The target is a VCBS repeat-containing protein from Flavobacterium.

Target sequence: MKEGLFTLLLAFSLASCKKEKSTDTIATPPAITAVPTQPISRPVNDYDGDGIADEAEVILVKEGEGNPVEDDTPSEYAIAFNNKKFAQLPIGCCEATIIPEGDLDGDGAAELSVFQSPMNGCVHTMTTYTFRNGKWQKLFRPFLVPTGCDEISKEELEKLVYKENGKVYIMETDVNDEDFKKNPIDVKL

Starting binder: MLLVIVEGETYNAISRLKIEPIDKTRIRVTYKDGTEEVFKVEFGKKVPVELKNGDLILAQIVE

The predicted pose of the binder on its target:
Amino acid sequence: MKEGLFTLLLAFSLASCKKEKSTDTIATPPAITAVPTQPISRPVNDYDGDGIADEAEVILVKEGEGNPVEDDTPSEYAIAFNNKKFAQLPIGCCEATIIPEGDLDGDGAAELSVFQSPMNGCVHTMTTYTFRNGKWQKLFRPFLVPTGCDEISKEELEKLVYKENGKVYIMETDVNDEDFKKNPIDVKL
Amino acid sequence: MLLVIVEGETYNAISRLKIEPIDKTRIRVTYKDGTEEVFKVEFGKKVPVELKNGDLILAQIVE
């Protein structure tokens, strides 16, 4: 009777950002799946709070020409959503990674972070957005993320903005530390 | 001679910003429309600077 629990939890906890659901099942169908008697966990990408995941992708909306820095012709990117209720979110330049954050501000709708490459160099920017009154707006001040030109894993990116004890924190880099030490800062929503 | 090193250029229209040192503790940013902002920094240290359009740069005054 209780064995359906396996499928419910795995789908969401593992797919927190990936939704890479393997279709492989060995035993009987992940027989799942009795409806849990407990509250259903909310997807970390439920940006309007309706309980349904909202898929997002970074799109190129204007291709730059020449040297974007010297010629003032950078490429322009935006975030587009499968749910057309969401207006596209212009993010400027350059390439970006979307990080679903879950419900940071406690309003029942998830927030979305954007880790964006610079036009020049290796200091990225993290910006966190909330969808309010039909518009995307920044939830708090953006912050810089120096990378030292090294790859940063998605798992590390997911730790840069978090909620603990009802408060929202960022892991702010000491930009003058040669090891890029990070300290938690309460953003004081 | 003082120089300003700039990193973190993720804004939509950064190629026309003029960023120059005033002295060891101040940077002047001149925008495309000719308006200016002045920012306080600490000599030799990298300082995050939020521009009036909300964009961030990392600036450092050196000799």

All structures and mutation effects here come from computational prediction, not measurement.

## Trial 1: E7A/N12H

Binder Glu7 rests against target Val123, while Asn12 only grazes target Gly92. Predicted binding is reduced. His12 hydrogen-bonds to target Asn120 and the Val69 backbone, but Ala7 has no stable partner, and the binder shifts, losing its backbone bond from Glu9 to target Met119. The new contacts apparently fail to repay the losses.

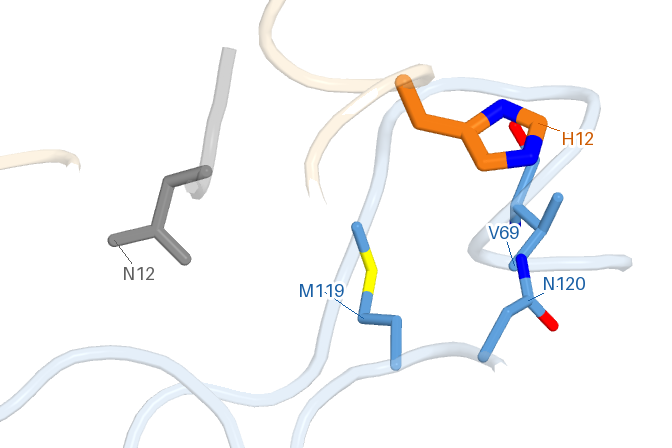
N12H near target Val69, Met119 and Asn120 (blue), with the old side chain gray, the new one orange and the old binder overlaid on the new pose. In every panel, a dashed line is a polar contact in that particular model; the text follows the consensus of the predictions, so the two can differ.

## Trial 2: S15Y/R16D

Both binder loop residues contact target Asp72, Ser15 through a hydrogen bond; Ser15 also touches target Val69. Predicted binding is essentially unchanged, so the starting design stays. Tyr15 lies against target Asp72 and Met119, Asp16 disengages, and binder Lys32 loses its salt bridge to Asp72. New packing may offset the lost polar contacts.

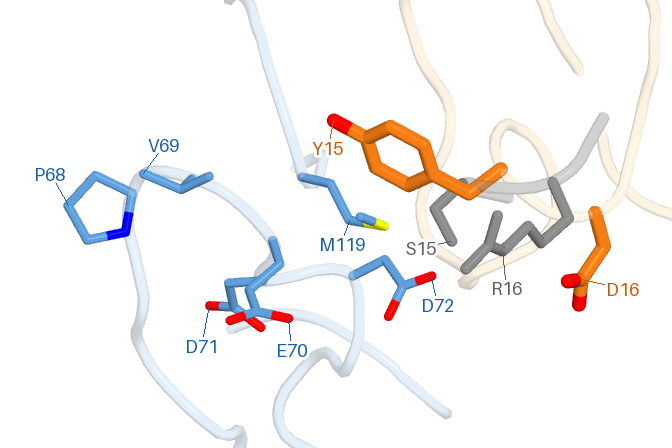
S15Y/R16D with target Val69, Asp72 and Met119.

## Trial 3: A13K/K46E

Binder Ala13 has no consistent partner, whereas Lys46 touches target Val175 and bonds through its backbone to Asn176. The variant scores far below the current lead. It cannot be placed reliably on the target, so no contacts explain the drop.

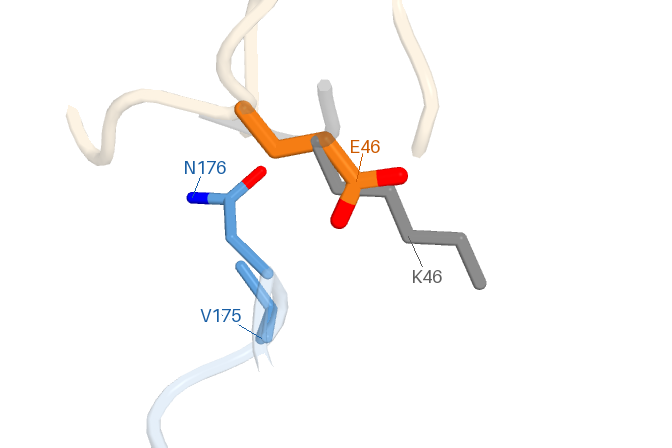
K46E beside target Val175 and Asn176.

## Trial 4: E7N/P48Y

On the binder's strands, Glu7 meets target Val123 and Pro48 brushes target Leu144. This pair is expected to hurt badly. Again the binding geometry is uncertain, and neither mutation can be singled out.

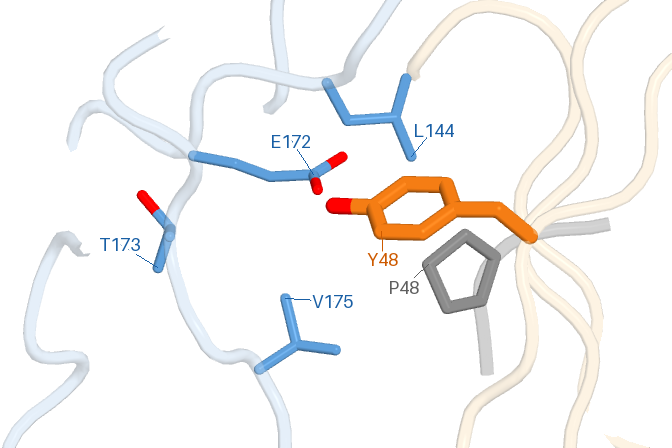
P48Y near target Leu144, Thr173 and Val175.

## Trial 5: T10V/L56M

Binder Thr10 sits loosely among target Cys93, Gln116 through Met119, and Thr125; Leu56 covers target Pro142, Phe143 and Leu144. Predicted binding improves, making this the current lead. Val10 settles against Gln116, and Met56 keeps Pro142 and Leu144. Exchanging threonine's hydroxyl for a methyl plausibly suits a partly buried site, though methionine could also contribute.

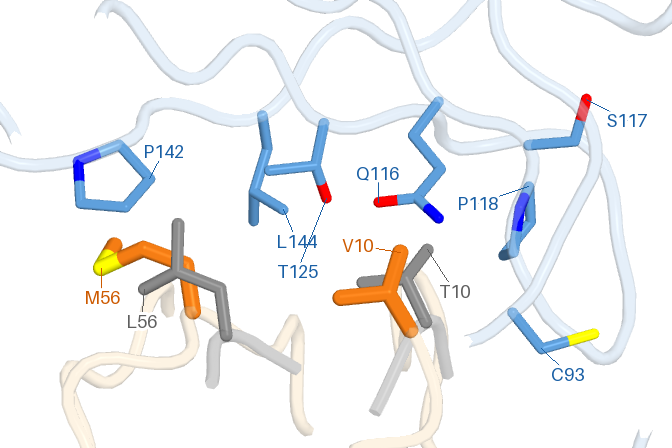
T10V/L56M with target Cys93, Gln116, Pro142 and Leu144.

## Trial 6: E9G/I14V

Binder Glu9 shares a backbone hydrogen bond with target Met119, and Ile14 makes no lasting contact. The pair scores above the current lead and is kept. Gly9 gives up that bond, and target Cys93 switches its backbone partner from binder Tyr11 to Val10. Glycine's flexibility may let the loop reseat, although its effect is not separated from Val14's.

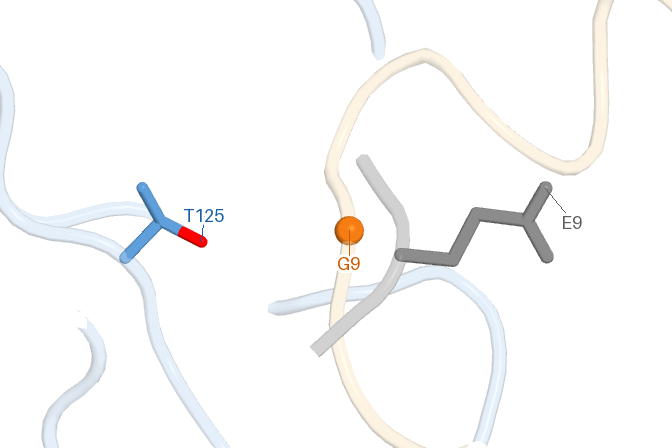
E9G near target Thr125.

## Trial 7: G9Q/K46F

Binder Gly9 skims target Cys93, Pro118, Met119 and Thr125, while the Lys46 backbone bonds to target Asn176. Predicted binding falls sharply. Phe46 preserves that bond, but the binder moves: Gln9 finds no partner, and Val10 leaves target Cys93 and Gln116. The reseated loop may have little room for a side chain at position 9, or the phenylalanine may be disruptive.

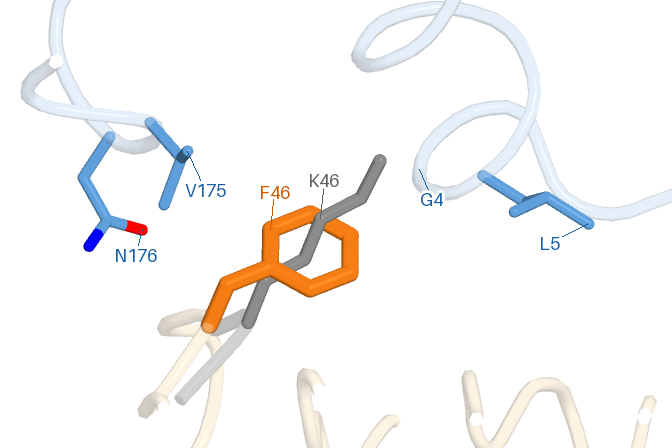
K46F with target Gly4, Leu5, Val175 and Asn176.

## Trial 8: Y11W/L58Y

Binder Tyr11 lies over target Ile91 and Gly92, and Leu58 against target Leu144 and Val175. These mutations are expected to help, and both join the current lead. Trp11 extends to target Pro90, and Tyr58 adds target Val123. Binder Gly9 also gains a backbone bond to target Met119, and Ala13 reaches target Pro74. The larger side chains probably cover these nonpolar patches more fully.

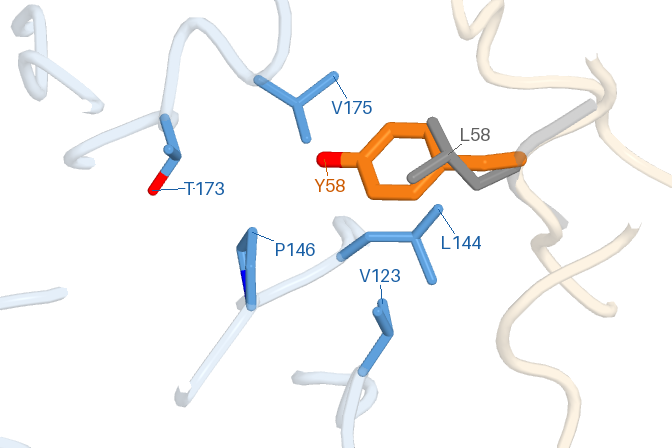
L58Y among target Val123, Leu144 and Val175.

## Trial 9: K45P/I57L

Binder Lys45 leans on target Asn176, and Ile57 only just reaches target Leu144. The result scores below the current lead. Leu57 remains peripheral, Pro45 largely lets go of Asn176, and binder Ala13 loses target Pro74. Proline's short, rigid ring may be a poor substitute for lysine's reach.

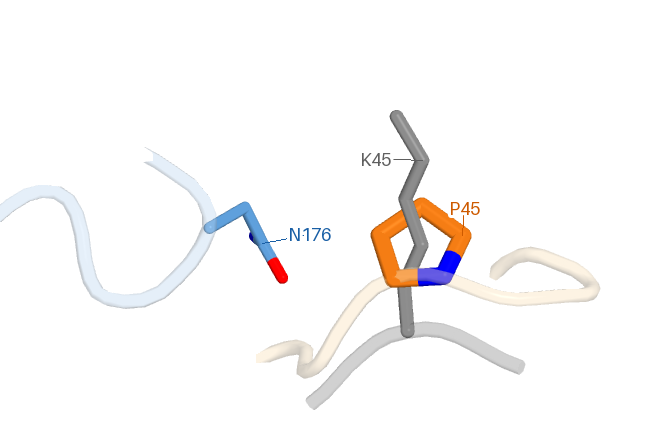
K45P beside target Asn176.

## Trial 10: V10A/G54M

Binder Val10 contacts target Gln116 and Cys93, bonding to the latter's backbone; Gly54 grazes target Lys138 and Pro142. Predicted binding is greatly reduced. Met54 spreads across target Lys138 and Phe140 through Pro142, but the binder shifts, Ala10 detaches, and Trp11 leaves target Pro90 and Ile91. Extra packing at the edge seems unable to make up for a displaced loop.

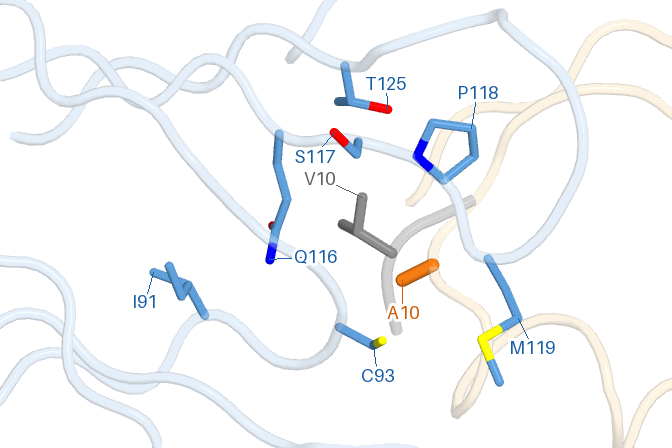
V10A with target Cys93, Gln116 and Met119.

## Trial 11: D23S/R28K

Neither Asp23 nor Arg28, both on binder strands, engages the target. The variant scores about level with the current lead and is not adopted. The replacements also stay clear of the interface, which probably explains the indifference. Binder Ala13 loses target Pro74, suggesting that this contact matters little.

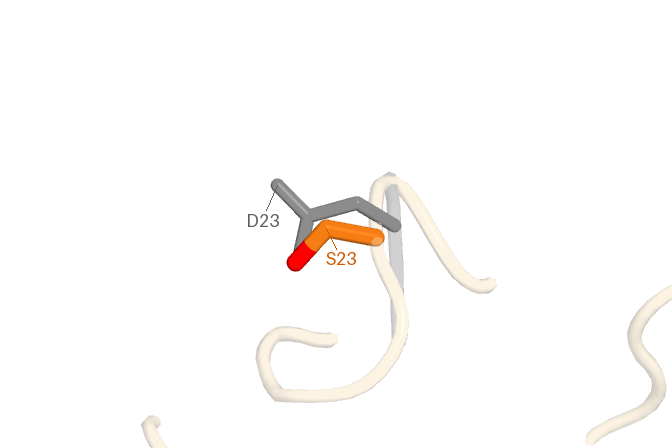
D23S, with no target residue close enough to show.

## Trial 12: A13F/M56S

Binder Ala13 touches target Pro74, and Met56 spans target Pro142 and Leu144. Together the mutations are expected to hurt severely. Ser56 hydrogen-bonds to the Pro142 backbone and still meets Leu144, but Phe13 finds no stable contact, and binder Gly9 loses its bond to target Met119. Serine may be too small and polar for this patch, or phenylalanine too bulky for the loop.

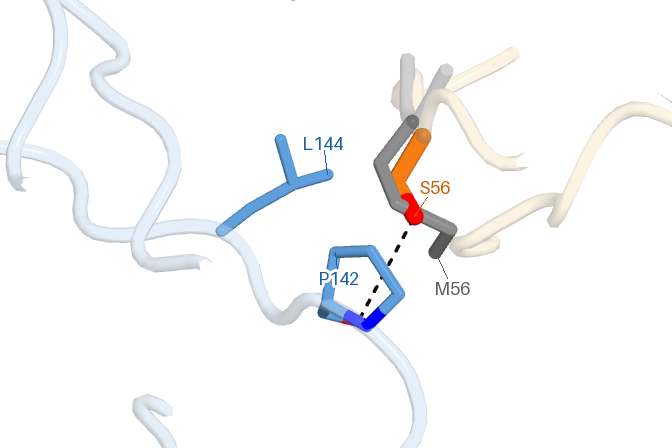
M56S against target Pro142 and Leu144.

## Trial 13: W11F/Y58L

Binder Trp11 covers target Pro90 through Gly92, and Tyr58 covers target Val123, Leu144 and Val175. Predicted binding drops. Leu58 retains those partners, but Phe11 falls short of Pro90, and new backbone bonds to target Asn120 do not rescue the design. Side-chain area likely matters, though the two positions have again changed together.

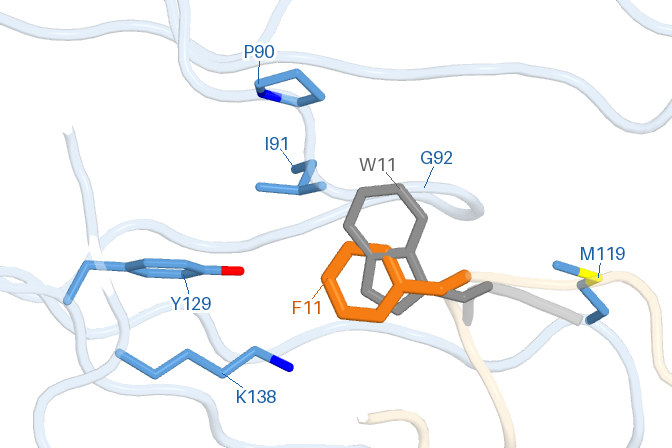
W11F over target Pro90, Ile91 and Gly92.

## Trial 14: V10K/S15N

Binder Val10 sits against target Cys93 and Gln116, while Ser15 hydrogen-bonds to the backbone of target Asp71. This pair scores below the current lead. Lys10 keeps Gln116 but bonds to the backbone of target Ile91 instead of Cys93, and Asn15 merely brushes target Asp72. Binder Gly9 and Trp11 also lose contacts, so a long, charged side chain may unsettle the loop.

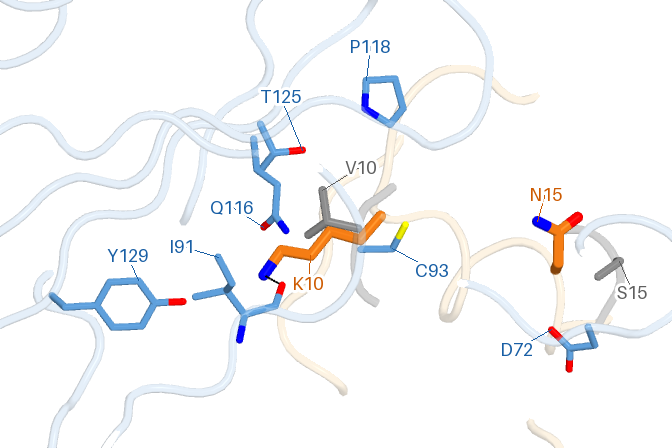
V10K/S15N with target Asp72, Ile91, Cys93 and Gln116.

## Trial 15: V10A/Y58W

Binder Val10 contacts target Cys93 and Gln116; Tyr58 rests on target Val123, Leu144 and Val175. Predicted binding is much reduced. Trp58 adds target Pro146, while Ala10 keeps the Cys93 backbone bond but none of valine's packing, and binder Gly9 loses its bond to target Met119. Both variants containing Ala10 fare badly, which points to the missing methyl groups, although each carries a second mutation.

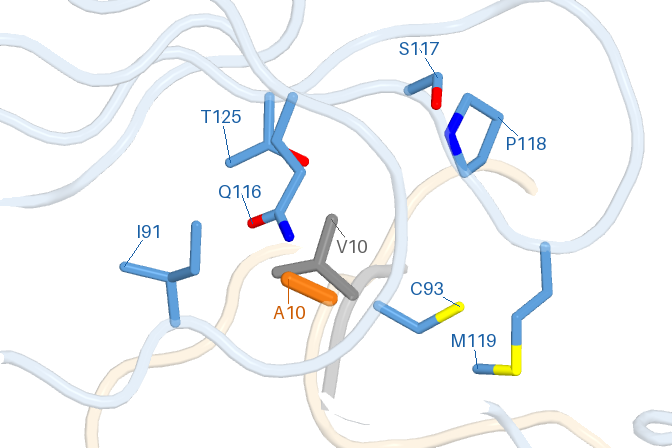
V10A among target Cys93, Gln116 and Thr125.

## Trial 16: K46T/M56F

Binder Lys46 engages target Val175 and Asn176, and Met56 lies on target Pro142 and Leu144. The variant scores far below the current lead. Thr46 preserves lysine's contacts, but Phe56 trades Leu144 for target Arg141. The binder shifts, breaking its backbone bonds to target Met119 and Cys93. A rigid ring at position 56 may fit less readily than an aliphatic chain.

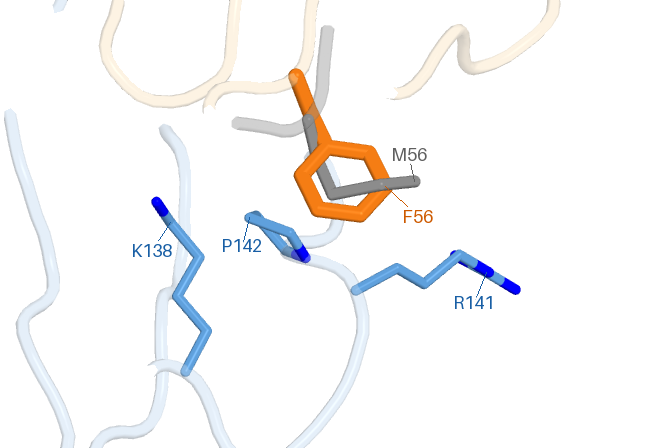
M56F near target Lys138, Arg141 and Pro142, with the old binder overlaid on the new pose.

## What the predictions favor

The best design comes from trial 8 and carries E9G/T10V/Y11W/I14V/L56M/L58Y. It scores far above the start, with a confidently modelled interface.

Final binder: MLLVIVEGGVWNAVSRLKIEPIDKTRIRVTYKDGTEEVFKVEFGKKVPVELKNGDMIYAQIVE

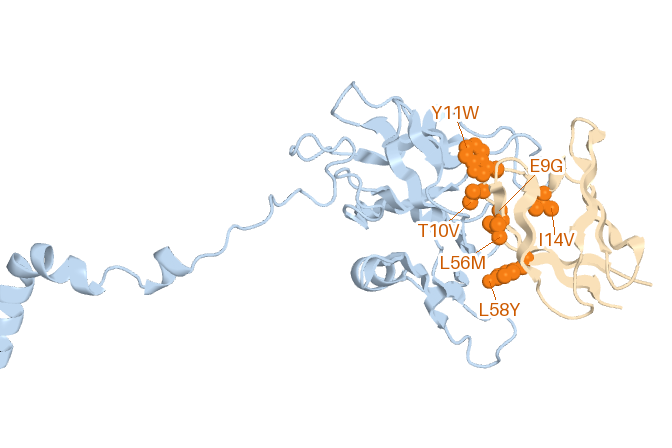
The final complex, with the target pale blue, the binder pale orange and side chains that differ from the start as orange spheres.

The predictions favor a binder loop whose backbone pairs with target Met119 and Cys93. That loop does best with glycine at position 9, a compact branched valine at 10 against target Gln116, and a broad tryptophan at 11 over target Pro90 through Gly92. A binder strand covers the target's hydrophobic Val123, Pro142, Leu144 and Val175, preferably with flexible methionine at 56 and tyrosine at 58. At the margins, binder Ser15 and Arg16 hydrogen-bond to target Asp71 through Thr73, and binder Lys45 and Lys46 meet target Asn176.

Because mutations come in pairs, individual preferences remain inferences. Still, the predictions argue against glutamine at binder position 9, alanine or lysine at 10, proline at 45, replacing Lys46, and serine or phenylalanine at 56. They also disfavor extra contacts gained at the cost of unseating the loop at positions 9 to 11.